# A nanobody against a DUF1858 domain

A methionine on one of the target's helices lies at the heart of this site, touched by all three CDR loops of the starting nanobody. Hydrophobic side chains surround it, with lysines and an aspartate nearby. The target is a DUF1858 domain-containing protein from the Terrabacteria group. Every structure and binding effect described here is computed, and none is measured.

Target sequence: MIEIDADATIYQIVKDYPVIKEIMVELGFKDILKPGLLQSVGRIMSINKGCSMKNIPIIEAQNVFKANGFYLRIQD

Starting nanobody: QVQLVESGGGLVQAGGSLRLSCAASGRTSGIGFAGWFRQAPGKERESVAAINLYEGPTHYADSVKGRFTISRDNSKNTVYLQMNSLKPEDTAVYYCAALAFESSPYSEFRLYWGQGTQVTVSS

The predicted pose of the binder on its target:
């Protein structure tokens, strides 16, 4: 299972594993993936911060990542 | 809905400065990110600057780093782009963008655009 840091930038994790775009659409991050925003907002946002802003538990994101072969590492 | 209105564009000589403003109205409480994009004739729209409105981090395109500054005034729901040391290649229509959290049907970030403001830099 591939490990992804919940505090890594969305830009970096999508660059490393493009299939993560599908996970992010499921989690409600679709518009961040648009051209220009991924290269800008995506460099200053993470899954952890996005879940906090959406007021959803990070464990729910971890479960969606797990279902797709990724372990979302949550610090603290 | 969120509405964005840009202002501050115009004609300026190379080396000059302009300050663009983007005023947000409507349901502004969910806006988490704002940014500026530009589109020159015959080119694709490109990101210029972005700001995380909760925490403050910014990002700049390499072509504008050190010359442009994005900022906000929380009391006015307004984001600014200070453009210094302007060059003819900065000539473009500048668009404000905002990424807002919306709860319908479930939590999603939604992208909103302004109508754009023209910036023309003469040599």
């Amino acid at each position: 299972m591939i490990e992804i840091d919940a505090d890594a930038t969305i830009y970096q994790i999508v660059k490393d594993y493009p299939v993560i775009k599908e996970i992010m659409v499921e989690l409600g991050f679709k518009d961040i993936l648009k051209p220009g925003l991924l290269q800008s907002v995506g460099r200053i946002m993470s899954i952890n911060k996005g879940c906090s802003m959406k007021n959803i538990p990070i464990i729910e994101a971890q479960n969606v990542f797990k279902a797709n072969g990724f372990y979302l590492r949550i610090q603290d | 809905q969120v509405q964005l209105v840009e202002s501050g564009g115009g004609l300026v000589q190379a080396g000059g400065s302009l300050r663009l403003s983007c005023a947000a109205s409507g349901r502004t409480s969910g806006i988490g990110f704002a940014g500026w994009f530009r589109q020159a004739p015959g080119k694709e729209r490109e990101s210029v600057a972005a700001i995380n409105l909760y925490e403050g981090p910014t990002h700049y395109a390499d072509s504008v780093k050190g010359r442009f500054t994005i900022s906000r005034d929380n009391s006015k729901n307004t984001v600014y782009l200070q453009m210094n040391s302007l060059k003819p290649e900065d000539t473009a229509v500048y668009y404000c963008a905002a990424l807002a959290f919306e709860s319908s049907p479930y939590s999603e970030f939604r992208l909103y655009w302004g109508q754009g403001t023209q910036v023309t830099v003469s040599s």

Residues are numbered sequentially along each chain, with no antibody numbering scheme. Each candidate changes the baseline, meaning the best nanobody so far, and is compared with it.

## 1. F101V

F101V, in CDR3, brings a large predicted gain. Valine rests against target Lys54, as phenylalanine did. Nearby, binder Ser107 adds a hydrogen bond to the Lys54 backbone, while binder Leu99 and Phe109 reach target Leu37 and Ile32, respectively. The smaller side chain may let the whole loop settle closer. This candidate becomes the baseline.

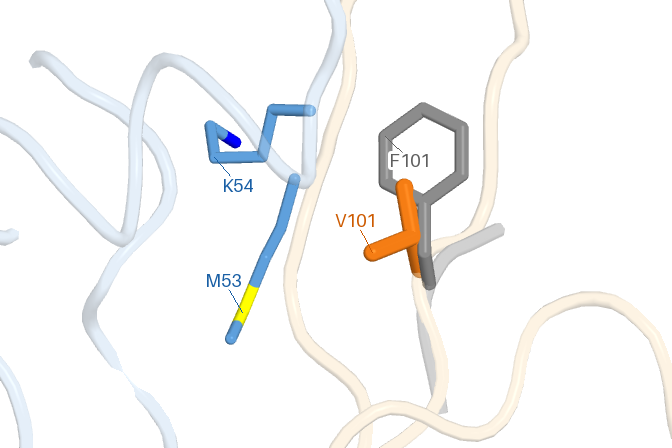
F101V beside target Met53 and Lys54, with the old side chain in gray, the new one in orange and target residues in blue. These views use one predicted model apiece and draw its polar contacts as dashes; some don't hold up in repeat predictions, and the text doesn't count them.

## 2. Y54D

Changing CDR2 with Y54D gives a predicted loss. Binder Tyr54 lies against target Met53, and aspartate trades that contact for a salt bridge with target Lys49. Binder Phe33 also reaches Lys49, but Leu99 leaves target Val41. An exposed charge pair probably repays too little for uncovering the methionine, especially as binder Glu55 pairs with that lysine from the start. Tyrosine stays.

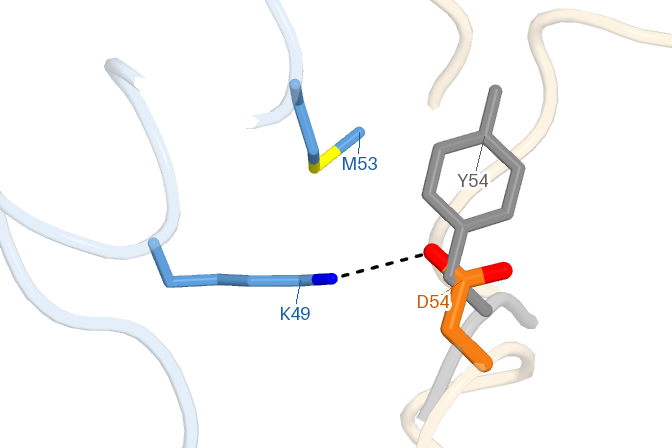
Y54D with target Lys49 and Met53.

## 3. S107I

With S107I in CDR3, the result is a large predicted loss. Isoleucine still touches target Lys54 and keeps the hydrogen bond made by its own backbone, but it has no hydroxyl to bond to the lysine's backbone. Binder Leu99 also slips off target Leu37 and Val41. The serine seems to help hold the loop in place, and it is retained.

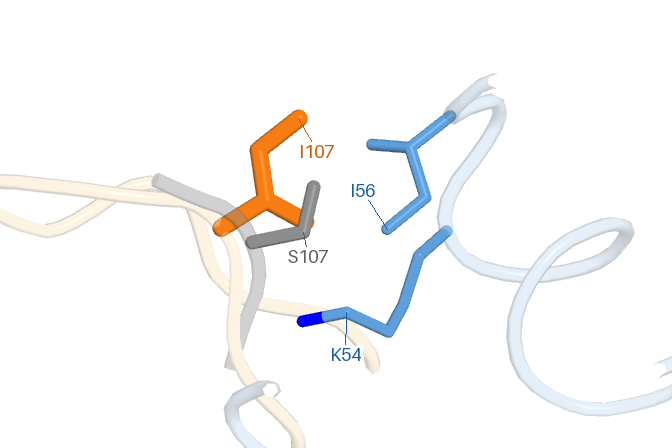
S107I near target Lys54 and Ile56.

## 4. L99I and L111F

The CDR3 changes L99I and L111F together produce a large predicted loss. Binder Leu99 spans target Asp31, Ile32, Leu37 and Val41, whereas isoleucine reaches only Val41. Phe111 stays against Asp31 and Leu37 but lacks the backbone hydrogen bond that Leu111 makes to Asp31.

Binder Ser107 also loosens its hold on target Lys54, while binder Tyr106 finds target Leu27, Ile56 and Glu60, which suggests a shifted loop. Neither change can be blamed alone, and both are dropped.

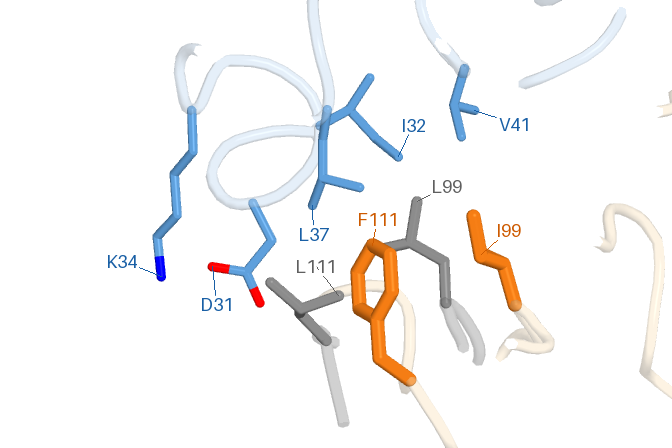
L99I and L111F among target Asp31, Ile32, Lys34, Leu37 and Val41.

## 5. F109Y

F109Y adds a hydroxyl in CDR3 and incurs a large predicted loss. Binder Phe109 fills a pocket lined by target Phe29, Ile32, Met45, Gly50, Met53 and Lys54, and its backbone bonds to that of target Gly28. Tyrosine keeps most of this and adds a hydrogen bond to the Gly50 backbone, but loses Met53. A hydroxyl at the ring's tip may be costly to bury, or may push the ring out of position. The baseline stands.

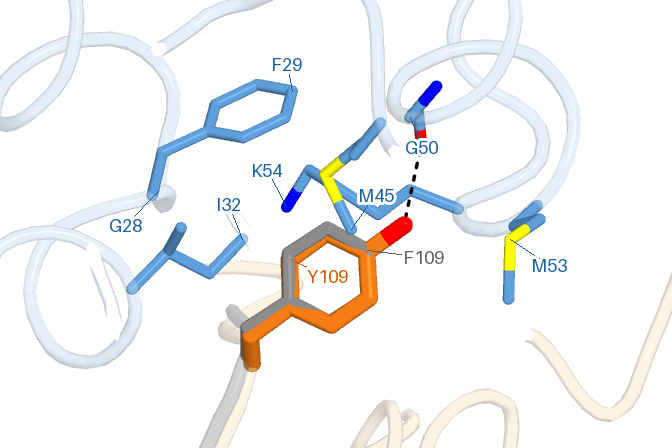
F109Y with target Gly28, Phe29, Ile32, Met45, Gly50, Met53 and Lys54.

## 6. Y54I and F109D

Pairing Y54I in CDR2 with F109D in CDR3 leads to a large predicted loss. Binder Ile54 only grazes target Met53. Asp109 abandons the pocket and the bond to target Gly28. It forms a salt bridge with target Lys54 and a backbone hydrogen bond to target Asp31, whose like charge is now close.

Other CDR3 residues find new contacts, but binder Ser47 and His59 let go of target Ser40. The emptied hydrophobic pocket is a likely cause, though the changes are not separated here. Neither is kept.

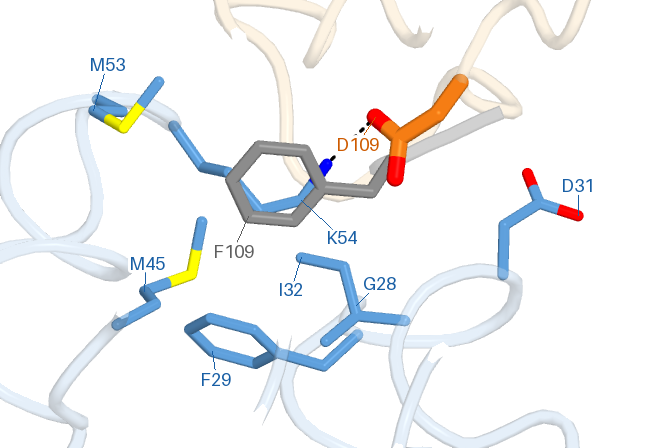
F109D with target Gly28, Phe29, Asp31, Ile32, Met45, Met53 and Lys54.

## 7. Y106R

Y106R, in CDR3, yields a predicted gain. The tyrosine has no lasting contact with the target, while arginine forms hydrogen bonds to the backbones of target Val25 and Glu26. Carbonyls near the end of a helix are good partners for a long, positively charged donor, which may explain the benefit. Arg106 joins the baseline.

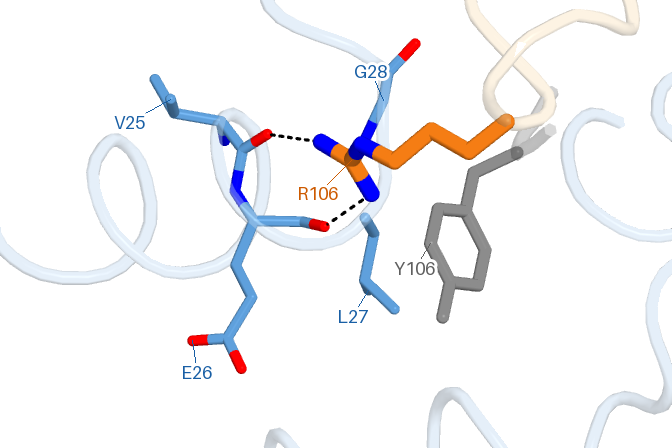
Y106R beside target Val25, Glu26, Leu27 and Gly28.

## 8. R110K

The CDR3 change R110K makes no appreciable difference to predicted binding. Arginine and lysine both just brush target Asp31. The charge is preserved and there is little contact to disturb, so the baseline keeps arginine.

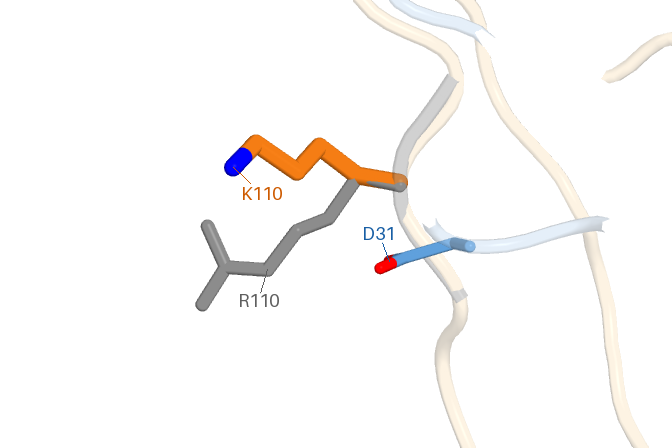
R110K near target Asp31.

## 9. S107I

On the baseline carrying Arg106, S107I gives a predicted loss. Isoleucine again stays against target Lys54 but forfeits the side-chain hydrogen bond to its backbone. This time binder Leu99 keeps its contacts, which may be why the penalty is milder. Serine remains.

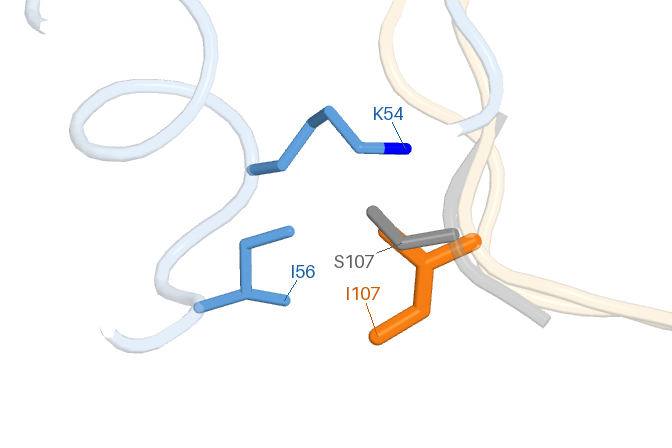
S107I with target Lys54 and Ile56.

## 10. Y54D

A predicted loss follows when Y54D is made on the same baseline. Aspartate again exchanges contact with target Met53 for a salt bridge to target Lys49, and binder Arg106 loses its bond to target Val25. The repeat supports the idea that covering the methionine matters more than this charge pair. The change is discarded.

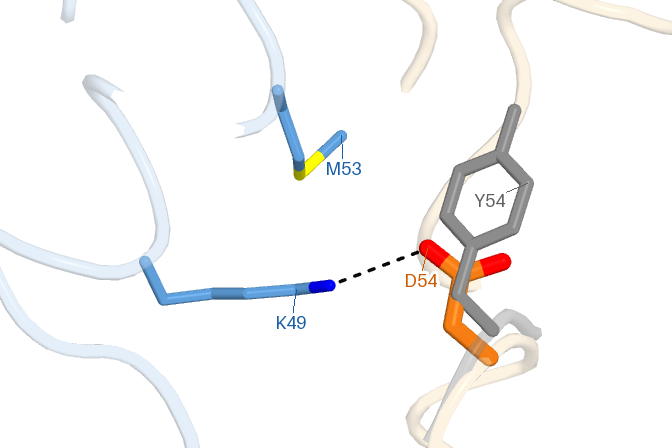
Y54D beside target Lys49 and Met53.

## 11. P57Y

P57Y, in CDR2, leaves predicted binding about level. Proline and tyrosine both lean on target Ile44, and the larger ring finds no additional partner. Proline is retained.

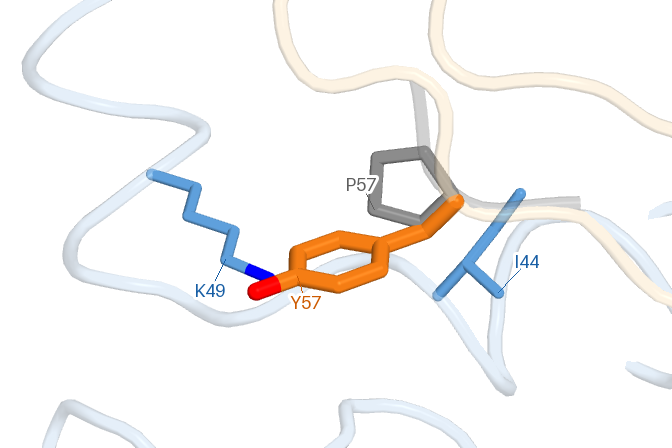
P57Y with target Ile44 and Lys49.

## 12. N52R and S107I

Combining N52R in CDR2 with S107I comes out as neither a predicted gain nor a loss. Binder Asn52 hardly reaches target Ile44. Arginine bonds to that residue's backbone and lies along target Met53 and Lys49, despite the lysine's like charge. Binder Tyr54 gives up Met53, and Ile107 again lacks the serine's side-chain bond to target Lys54.

Since S107I alone is a predicted loss on this baseline, Arg52 appears to compensate, although it is never tested alone. Neither change is carried forward.

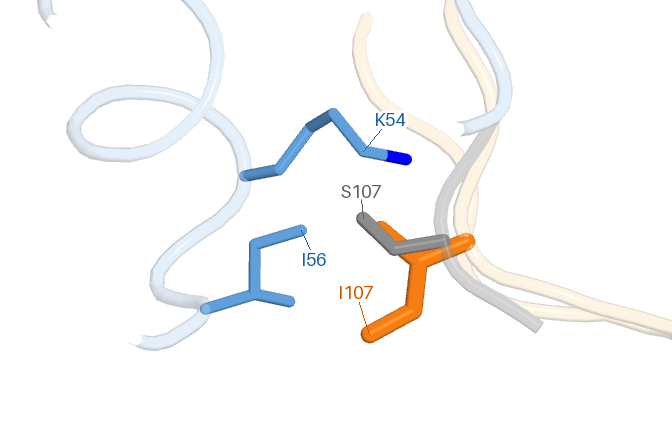
S107I alongside target Lys54 and Ile56.

## 13. R106S

Shortening a CDR3 side chain with R106S results in a predicted loss. The hydrogen bonds to the backbones of target Val25 and Glu26 disappear, and serine makes no stable contact in their place, presumably for lack of reach. Arginine stays.

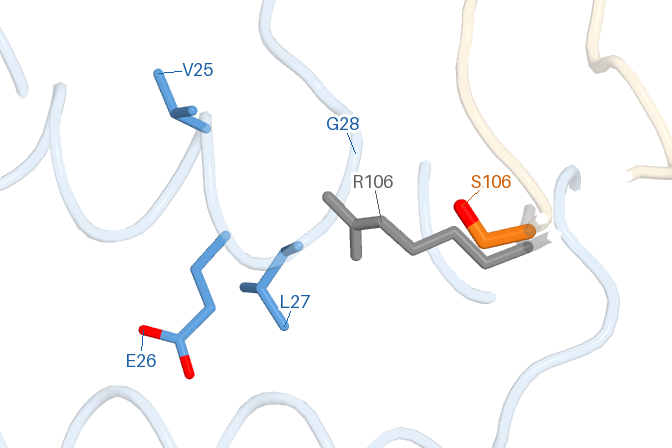
R106S near target Val25, Glu26, Leu27 and Gly28.

## 14. P57W and H59Y

P57W and H59Y, both in CDR2, amount to a predicted loss. The new rings have the same partners as the old: target Ile44 for position 57, and target Ser40 and Arg43 for position 59. However, binder Ser47 loses its hydrogen bond to Ser40, and binder Ala50 loses touch with it too. The combined bulk may prop this edge open. Both changes are dropped.

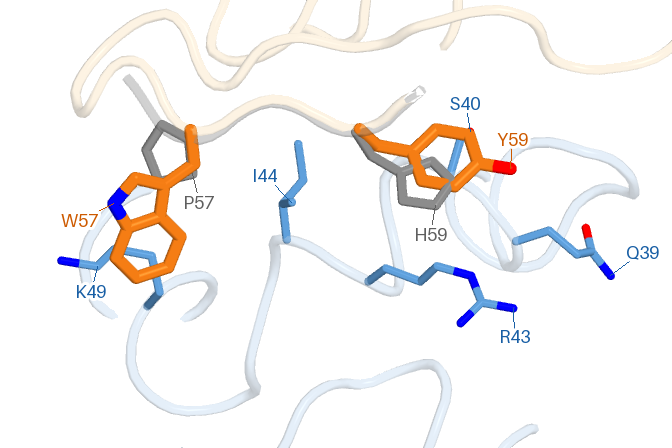
P57W and H59Y with target Gln39, Ser40, Arg43, Ile44 and Lys49.

## 15. I51V and F109W

I51V in CDR2 and F109W in CDR3 together deliver a predicted gain. Position 51 only skims target Ile44 with either side chain. Tryptophan keeps all of phenylalanine's pocket contacts and adds a hydrogen bond to the backbone of target Gly50. Unlike tyrosine, it does so while still touching target Met53.

Elsewhere, binder Ser47 leaves target Gly36 and binder Val101 leaves Met53. This comparison alone cannot divide the credit between the changes, and both enter the baseline.

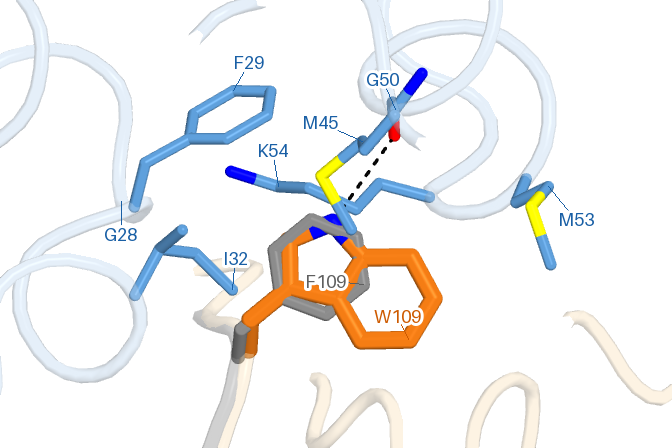
F109W among target Gly28, Phe29, Ile32, Met45, Gly50, Met53 and Lys54.

## 16. W109F

Reverting with W109F while keeping Val51 causes a predicted loss. Phenylalanine touches the same pocket residues but cannot donate a hydrogen bond to target Gly50. Binder Ala50 also parts from target Ser40, and binder Leu111 from target Lys34. This isolates tryptophan as beneficial, probably because its indole combines a broad hydrophobic face with a well-placed NH. Trp109 stays.

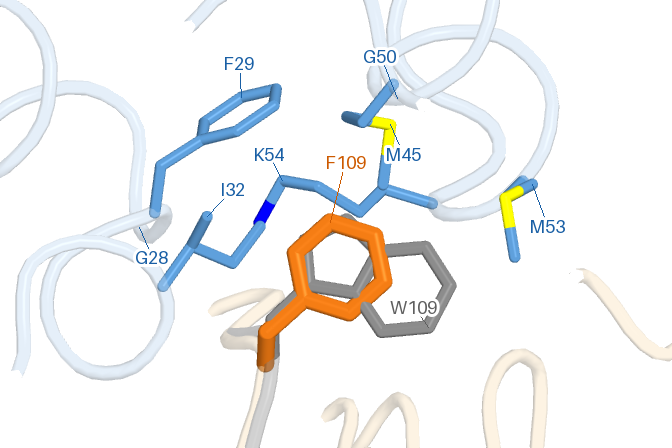
W109F with target Gly28, Phe29, Ile32, Met45, Gly50, Met53 and Lys54.

## 17. R106N

With R106N, predicted binding is essentially unchanged. Asparagine makes no persistent target contact, while arginine on this baseline bonds only to the backbone of target Glu26. Arginine may have less to lose here, but the contacts do not fully explain why asparagine is tolerated when serine is not. The baseline keeps Arg106.

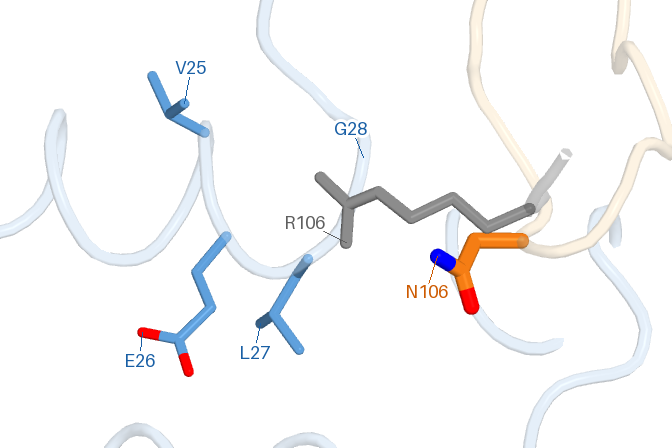
R106N beside target Val25, Glu26, Leu27 and Gly28.

## The resulting design

Candidate 15 is the best overall, carrying I51V, F101V, Y106R and F109W. It shows a large predicted gain over the starting nanobody, and its interface is modelled with confidence.

Final nanobody: QVQLVESGGGLVQAGGSLRLSCAASGRTSGIGFAGWFRQAPGKERESVAAVNLYEGPTHYADSVKGRFTISRDNSKNTVYLQMNSLKPEDTAVYYCAALAVESSPRSEWRLYWGQGTQVTVSS

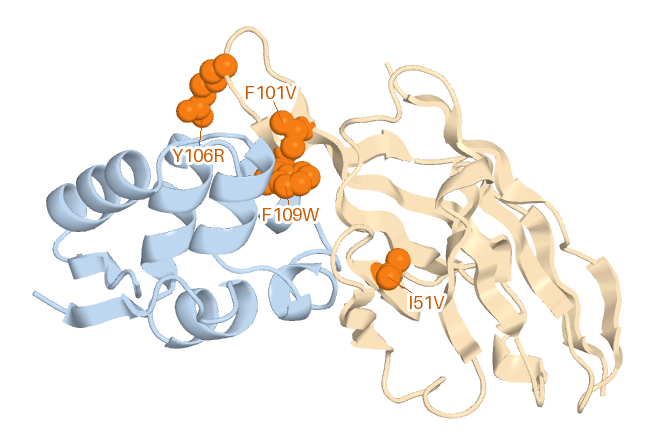
The whole final complex, with the target in pale blue, the binder in pale orange and side chains that differ from the start as orange spheres.

## What the target wants

The predictions favor an interface anchored by CDR3. Binder position 109 needs a large aromatic side chain in the pocket around target Phe29, Ile32, Met45 and Met53. Tryptophan does best, covering Met53 while bonding to the Gly50 backbone. Along target Lys54, valine suits binder position 101 better than phenylalanine, and serine at 107 supplies a hydroxyl for the lysine's backbone. Arginine at 106 is a helpful addition, though asparagine can match it.

The best design also keeps binder Leu99 and Leu111 over target Leu37 and its neighbours, and binder Tyr54 against Met53. Binder Phe33 and Phe37 cover further hydrophobic surface and Glu55 pairs with target Lys49, but none of these three is varied.

The predictions argue against tyrosine at binder position 109, isoleucine alone at 107, changing both leucines together, and enlarging 57 and 59 at once. Above all, they disfavor giving up hydrophobic contact for a salt bridge to the target's lysines. Hydrogen bonds to the target's backbone appear most useful when the surrounding packing is preserved.